Biochemist: Which surface of the target, a Mu-like prophage major head subunit gpT family protein from Gammaproteobacteria, does this minibinder cover?

Target: GKSVSNKGTKKLKVGSLAEAKASYGTARTAMRSLKDDEGASLKIRPNLLVVPPALEDDANYLMTAGKFPDGTPNPYRNTAEVLVMPELASDSAWFLFDTTKPVKPLIYQLRKKP

Starting binder: SEVEHDLILAQFMVRLLQFKKMSKKEQRKYWKKIKKKYHEAKKKIKKRSPRAYRILRRNMLRIARVLYGEDADDSDID

Predicted starting complex, target first:
Amino acid sequence: GKSVSNKGTKKLKVGSLAEAKASYGTARTAMRSLKDDEGASLKIRPNLLVVPPALEDDANYLMTAGKFPDGTPNPYRNTAEVLVMPELASDSAWFLFDTTKPVKPLIYQLRKKP
Amino acid sequence: SEVEHDLILAQFMVRLLQFKKMSKKEQRKYWKKIKKKYHEAKKKIKKRSPRAYRILRRNMLRIARVLYGEDADDSDID
């Protein structure tokens, strides 16, 4: 089955609704649209945004601000908790997870994929 | 790739957070299961891939530190 976690495919940008929608919103919608092999919804509810320190301020802004700088309401407020991971090698990669669904159990990371 | 490595790290951290939120009873049950799987996996990979073994061991120690404190060591995971 598909992983219930997604890597963001565009740089996280939060300066406007258009930018936030194109980056964070696209990843969130993709995860919420995931289906099993029979076409039934997996009911993914992304709730954790993982970022490197370079994106901490932007991620926190996106999750807490009521409005974008131009006054447009922020629909992504409170949609995820932010986890800052200094261990990430990239300054720009970011990830969205649903912590209520399996993200490969800890024992699965001990398996080697061919 | 750098991003694939970062994804693996993020996935492990999410699993660790899930483990931390378990009750002590659930943590102990889960720990017994992953120690058994660790022991089985260790036999398979220690000679074939020392790098994979080091990663496996590091991750087991991180979990052990949740249970036994920051001074957990190999005696806690073997």

Structural biologist: A largely hydrophobic patch around the target's strand residues Met85, Phe95 and Phe97, with flanking loops. The binder's first helix makes most of the contacts. All structures and effects here come from comparing computed interfaces, with nothing measured.

Biochemist: The starting design is our current lead. What does p.Leu56Gln do?

Structural biologist: Predicted binding is essentially unchanged. Neither side chain at this third-helix position makes steady contact with the target.

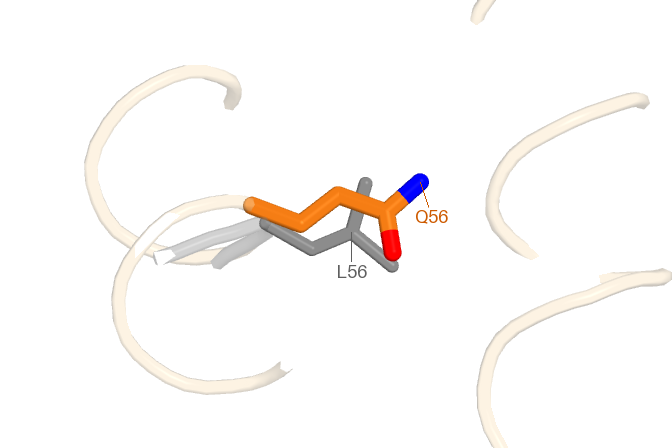
The p.Leu56Gln site has no target residue close enough to draw; close-ups show old side chains gray, new ones orange and target residues blue. Dashes in these pictures mark polar contacts in a single prediction; a bond that most other predictions lack is treated as absent in the text.

Biochemist: And p.Asp6Ile?

Structural biologist: It is predicted to weaken binding greatly, leaving no reliable pose. Binder Asp6 touches the target's Leu88, Ala89 and Phe95 and hydrogen-bonds to the backbone of Ala89 and Ser90. Isoleucine's side chain cannot form those bonds, which probably explains the loss.

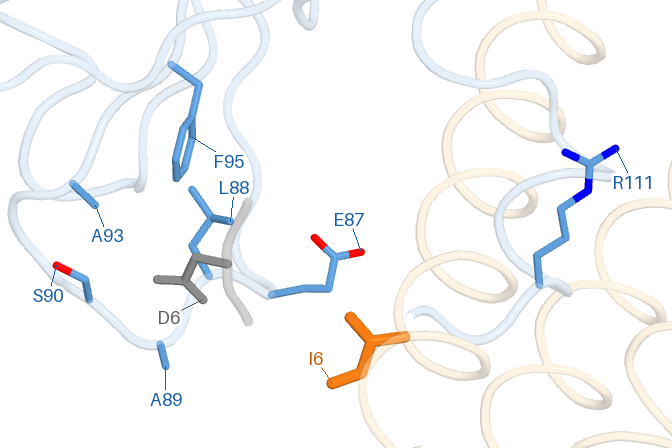
The p.Asp6Ile mutation, overlaid on the earlier pose, with target Leu88, Ala89, Ser90 and Phe95.

Biochemist: What about p.Glu2Val with p.Ala10Trp?

Structural biologist: That mutant is far less likely to bind, by the model, and its placement is uncertain. Binder Glu2 rests against target Ala89 and Ser90, and Ala10 against Phe95 and Phe97. Tryptophan may not fit where a methyl group sits, though either mutation could be responsible.

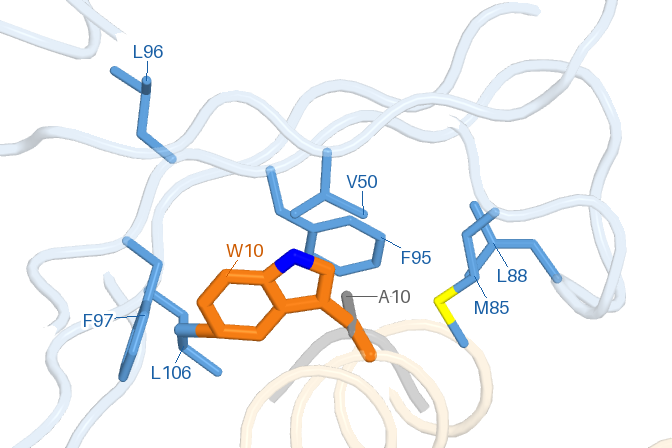
The p.Ala10Trp mutation with target Met85, Phe95 and Phe97.

Biochemist: How does p.Val14Trp fare?

Structural biologist: It is a much poorer predicted binder, without a dependable pose. Binder Val14 nestles against target Phe97 and Val103, where a large indole ring probably lacks room.

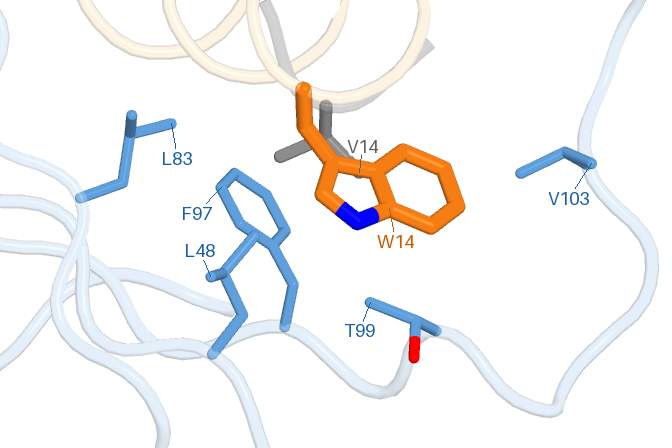
The p.Val14Trp mutation with target Leu48, Phe97 and Val103.

Biochemist: And p.Leu56Tyr?

Structural biologist: Predicted binding stays level. The tyrosine only grazes target Leu106, so we keep the starting design.

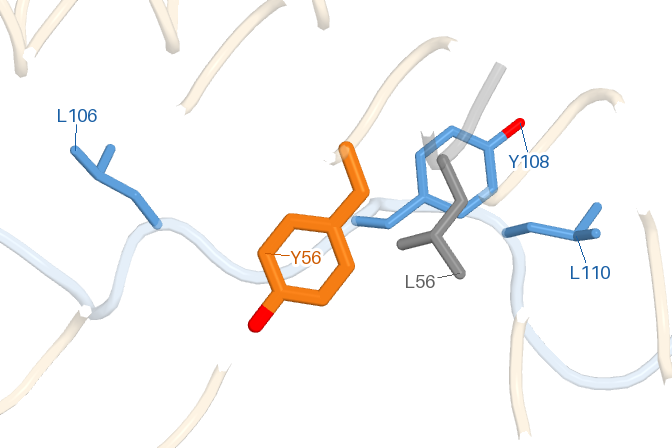
The p.Leu56Tyr mutation with target Leu106, Tyr108 and Leu110.

Biochemist: Suppose we combine p.Asp6Phe and p.Ile34Met?

Structural biologist: Predicted binding weakens sharply, and the model cannot place the binder with confidence. Ile34, in the binder's second helix, normally touches target Ile107. Losing Asp6's hydrogen bonds is the likelier cause, but the mutations aren't separated.

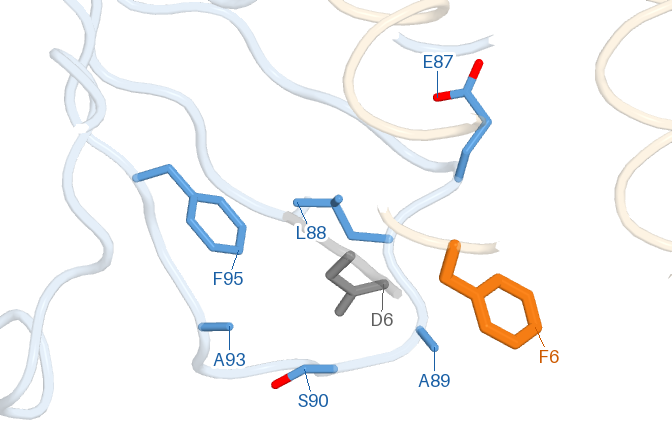
The p.Asp6Phe mutation, overlaid on the earlier pose, with target Ala89, Ser90 and Phe95.

Biochemist: What happens with p.Met13Arg and p.Arg15Ile?

Structural biologist: They give a better predicted binder, which becomes the current lead. Binder Arg13 keeps methionine's contact with target Met85 and adds a salt bridge to Glu87. Binder Ile15 still meets target Val103 and Pro105, but gives up Leu106 and a backbone hydrogen bond to Lys104. The pose shifts, and binder Gln18 gains a hydrogen bond to the target's Val103 backbone. Either mutation could contribute.

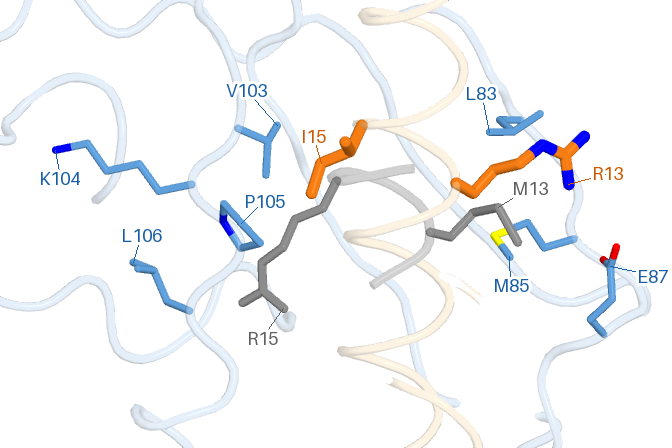
The p.Met13Arg and p.Arg15Ile mutations with target Met85, Glu87, Val103 and Pro105.

Biochemist: And p.Glu4Arg with p.Asp6Tyr?

Structural biologist: This mutant is less likely to bind than the current lead, by the model. In a shifted pose, binder Arg4 loses glutamate's contact with target Leu110. Binder Tyr6 still lies against the target's loop and hydrogen-bonds to Ala89, but no longer to Ser90. That partial substitute for aspartate may account for some of the drop.

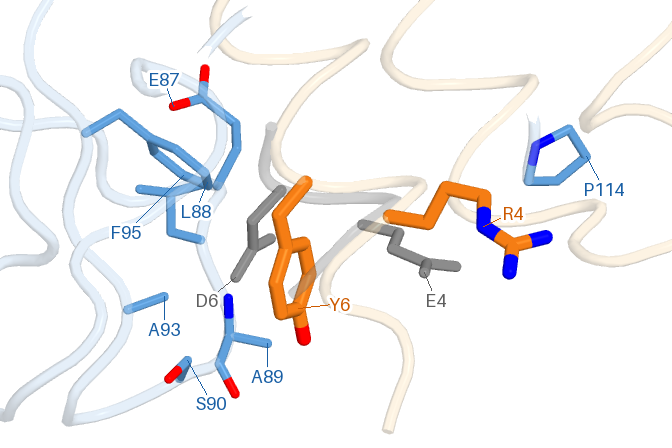
The p.Glu4Arg and p.Asp6Tyr mutations with target Leu88, Ala89, Ser90 and Phe95.

Biochemist: What does p.Ile45Val change?

Structural biologist: Little in predicted binding. Either residue merely brushes target Ile107, with valine also grazing Leu110, so the position looks peripheral.

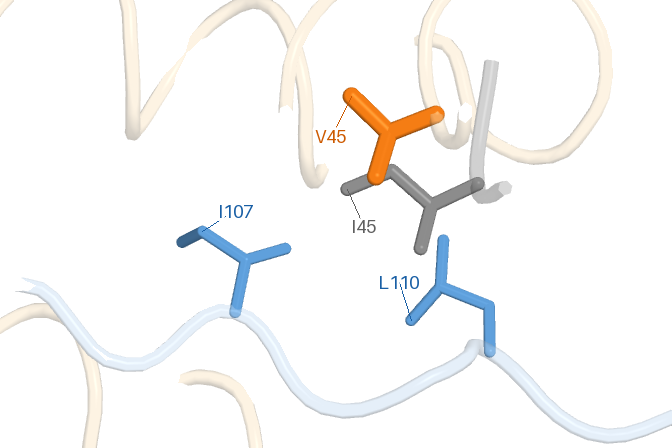
The p.Ile45Val mutation with target Ile107 and Leu110.

Biochemist: What about p.Asp6Trp plus p.Ala10Trp?

Structural biologist: They are predicted to weaken binding severely, and no credible pose emerges. Aspartate's hydrogen bonds go, and bulk probably crowds target Phe95 and Phe97. Either might be enough.

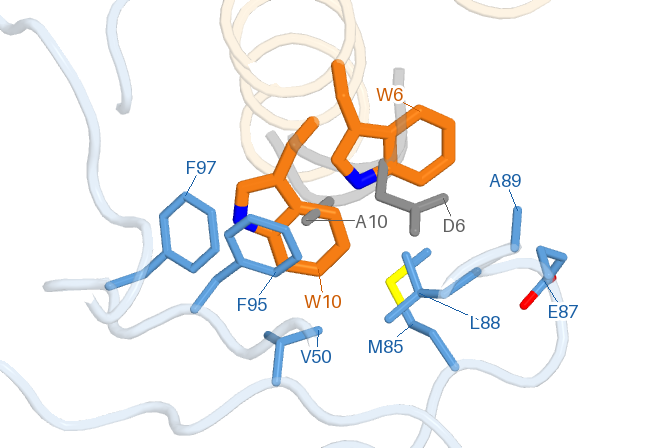
The p.Asp6Trp and p.Ala10Trp mutations, overlaid on the earlier pose, with target Ala89, Phe95 and Phe97.

Biochemist: And p.Gln18Met with p.Ala41Glu?

Structural biologist: Predicted binding is about the same. The pose shifts, and binder Met18 trades glutamine's hydrogen bonds to the backbone of target Thr99, Lys101 and Val103 for simple contact with Thr99. Binder Glu41 loses alanine's contact with target Ile107. The contacts don't explain why this costs so little.

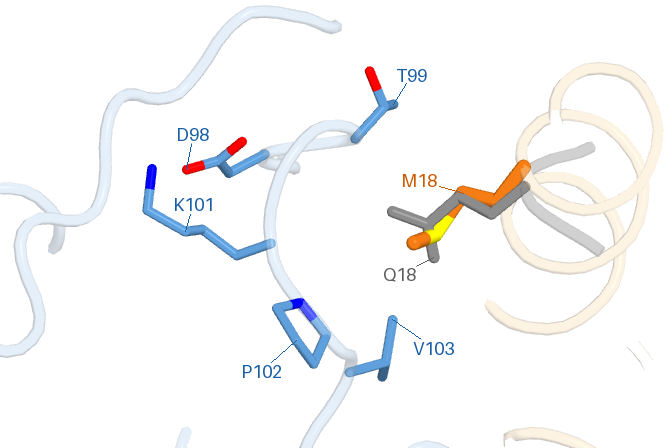
The p.Gln18Met mutation with target Thr99, Lys101, Pro102 and Val103.

Biochemist: How do p.Gln11Ser and p.Ile34Val do?

Structural biologist: The mutant is a comparable predicted binder, and the current lead stays. Binder Ser11 only skims target Phe97, which glutamine leans on, and Val34 loses isoleucine's contact with target Pro105. Neither contact seems essential.

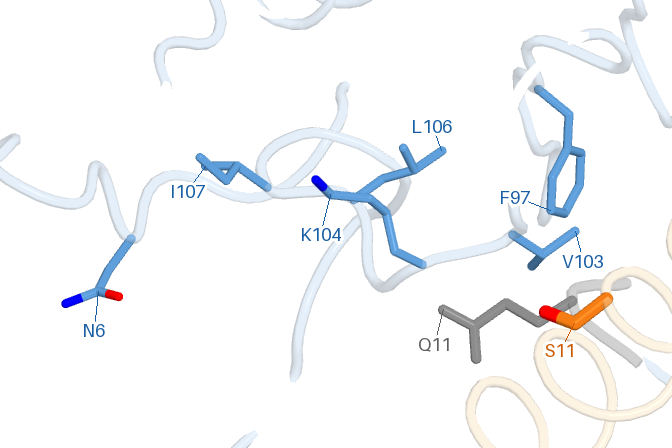
The p.Gln11Ser mutation with target Phe97 and Val103.

Biochemist: What about p.Glu2Ser with p.Ala41Glu?

Structural biologist: By the model, this one is more likely to bind, and it becomes the current lead. Yet binder position 2 loses steady contact with target Ala89 and Ser90, and position 41 with Ile107. Binder Gln11 gains contact with target Val103, while Ile15 and Gln18 lose some contacts. These changes don't explain the gain, and neither mutation is tested alone.

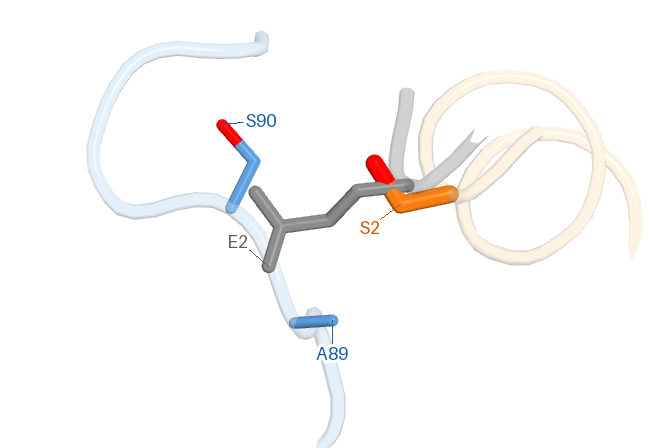
The p.Glu2Ser mutation with target Ala89 and Ser90.

Biochemist: And p.Leu7Tyr with p.Ile45Tyr?

Structural biologist: That pair is predicted to weaken binding. Binder Leu7 touches target Phe95 and Ile107, whereas Tyr7 meets Phe95, Phe97 and Tyr108 and hydrogen-bonds to Ser5. Binder Tyr45 now reaches target Ile107. More contacts evidently need not mean a better fit, though which tyrosine is responsible is unclear.

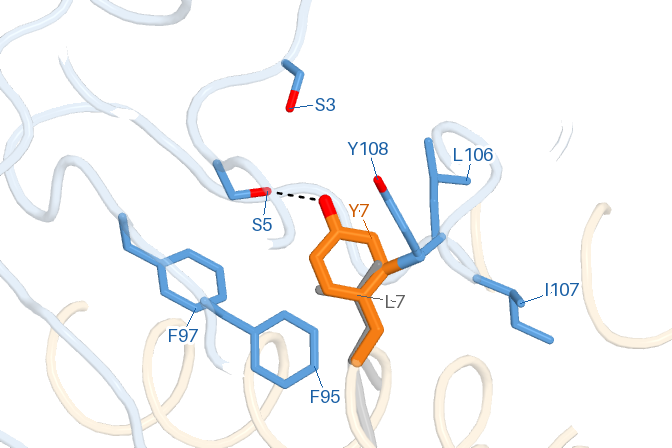
The p.Leu7Tyr mutation with target Ser5, Phe95, Phe97 and Tyr108.

Biochemist: What comes of p.Ile15Arg with p.Tyr30His?

Structural biologist: A poorer predicted binder. Binder Arg15 reaches beyond target Val103 to Leu106 and Gln109, but His30 loses tyrosine's contact with target Pro102 and its hydrogen bond to the Val103 backbone. Histidine may be too short, though arginine could also be responsible.

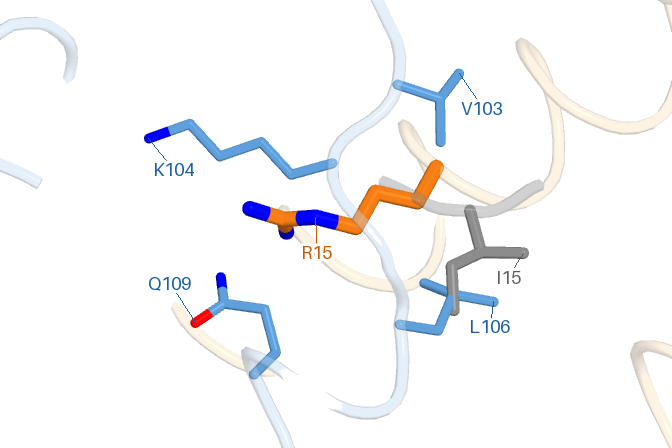
The p.Ile15Arg mutation, with the old binder overlaid on the new pose, near target Val103, Leu106 and Gln109.

Biochemist: And p.Asp6Val with p.Leu56Phe?

Structural biologist: The model makes binding far less likely and settles on no clear pose. Binder position 56 has tolerated other substitutions, so I suspect valine's inability to replace Asp6's hydrogen bonds.

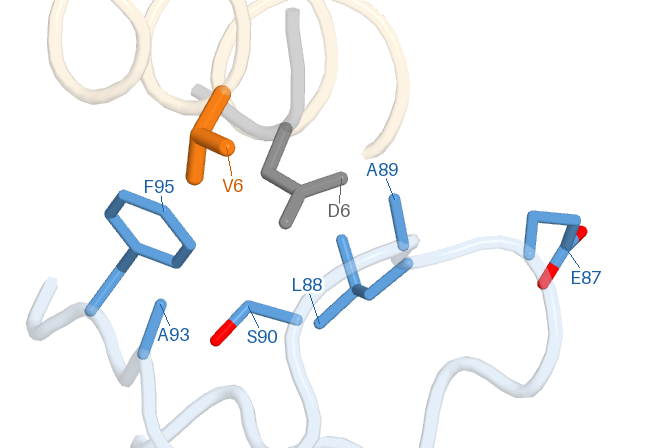
The p.Asp6Val mutation, overlaid on the earlier pose, with target Ala89, Ser90 and Phe95.

Biochemist: What does p.Ile15Arg do alone?

Structural biologist: It is predicted to weaken binding. Arginine still touches target Val103, but binder Tyr30 loses its hold on target Pro102 and Val103. A compact hydrophobic side chain seems to suit this spot better, suggesting that Ile15 contributed to the earlier gain.

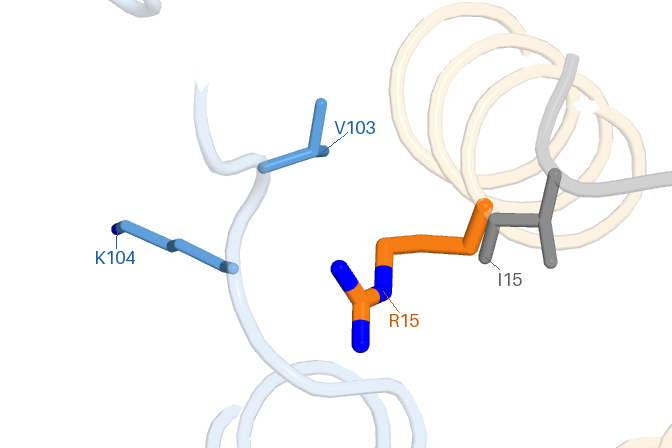
The p.Ile15Arg mutation with target Val103 and Lys104.

Biochemist: And p.Asn59Phe?

Structural biologist: It gives a far better predicted binder and becomes the current lead. Binder Asn59 has no steady target contact, whereas phenylalanine lies against target Met85 and Glu87, probably burying more nonpolar surface. The pose shifts, bringing binder Val3 to target Ala93 and binder Val14 to target Leu48. Binder Arg13 loses its salt bridge, so that is apparently dispensable.

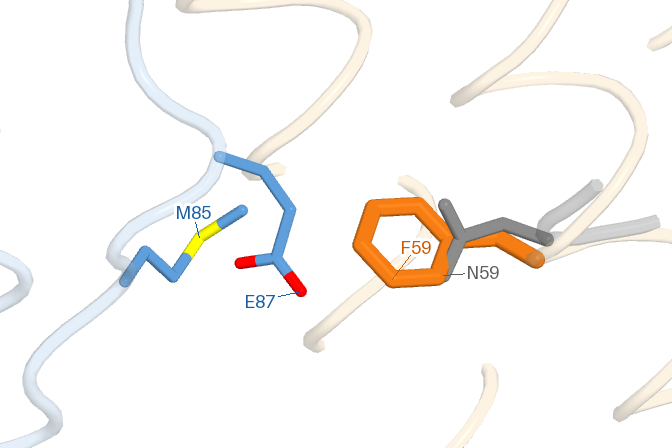
The p.Asn59Phe mutation, with the old binder overlaid on the new pose, near target Met85 and Glu87.

Biochemist: What about p.Ser2Leu with p.Arg51Val?

Structural biologist: That mutant is less likely to bind, by the model. Either residue at binder position 2 only grazes target Ala89. Binder Val51 loses arginine's contact with Ala89 and its hydrogen bond to the target's Glu87 backbone, the more plausible cause. The pose shifts, and Arg13's salt bridge returns without making up the loss.

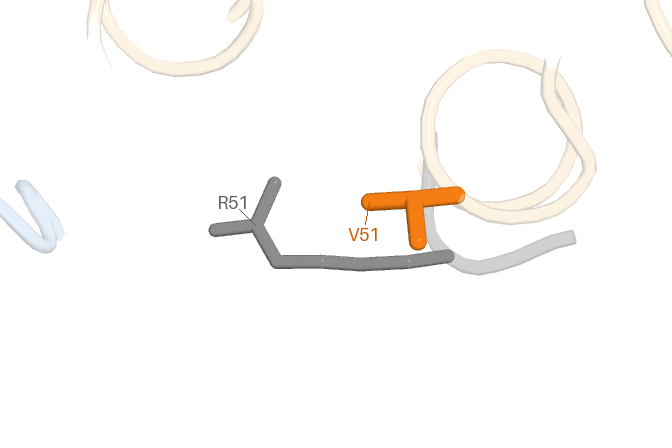
The p.Arg51Val mutation, with the old binder overlaid on the new pose and no target residue close enough to draw.

Biochemist: Which design comes out best overall?

Structural biologist: The one carrying p.Glu2Ser, p.Met13Arg, p.Arg15Ile, p.Ala41Glu and p.Asn59Phe. It is a far better predicted binder than the start, with a confidently modelled interface.

Final binder: SSVEHDLILAQFRVILLQFKKMSKKEQRKYWKKIKKKYHEEKKKIKKRSPRAYRILRRFMLRIARVLYGEDADDSDID

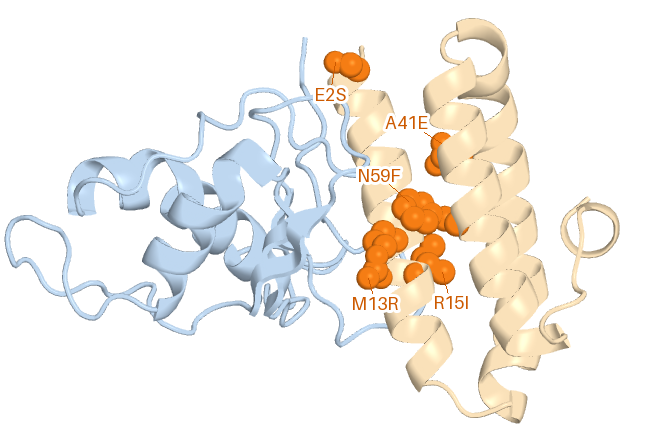
The final complex, with the target pale blue, the binder pale orange and side chains that differ from the start as orange spheres.

Biochemist: So what does this target want from a binder?

Structural biologist: The predictions favor aspartate at binder position 6, hydrogen-bonded to the backbone of target Ala89 and Ser90, and phenylalanine at 59, covering target Met85 and Glu87. They favor modest hydrophobic side chains over the target's Phe95 and Phe97, namely binder Leu7, Ala10 and Val14, along with isoleucine over arginine at 15. Binder Tyr30, beside target Pro102 and Val103, and binder Arg51, bonded to the target's Glu87 backbone, look worth keeping, though the evidence for them, as for Leu7 and Ala10, comes from paired mutations. Avoid hydrophobic or aromatic replacements for Asp6, and tryptophan at 14 or, probably, 10.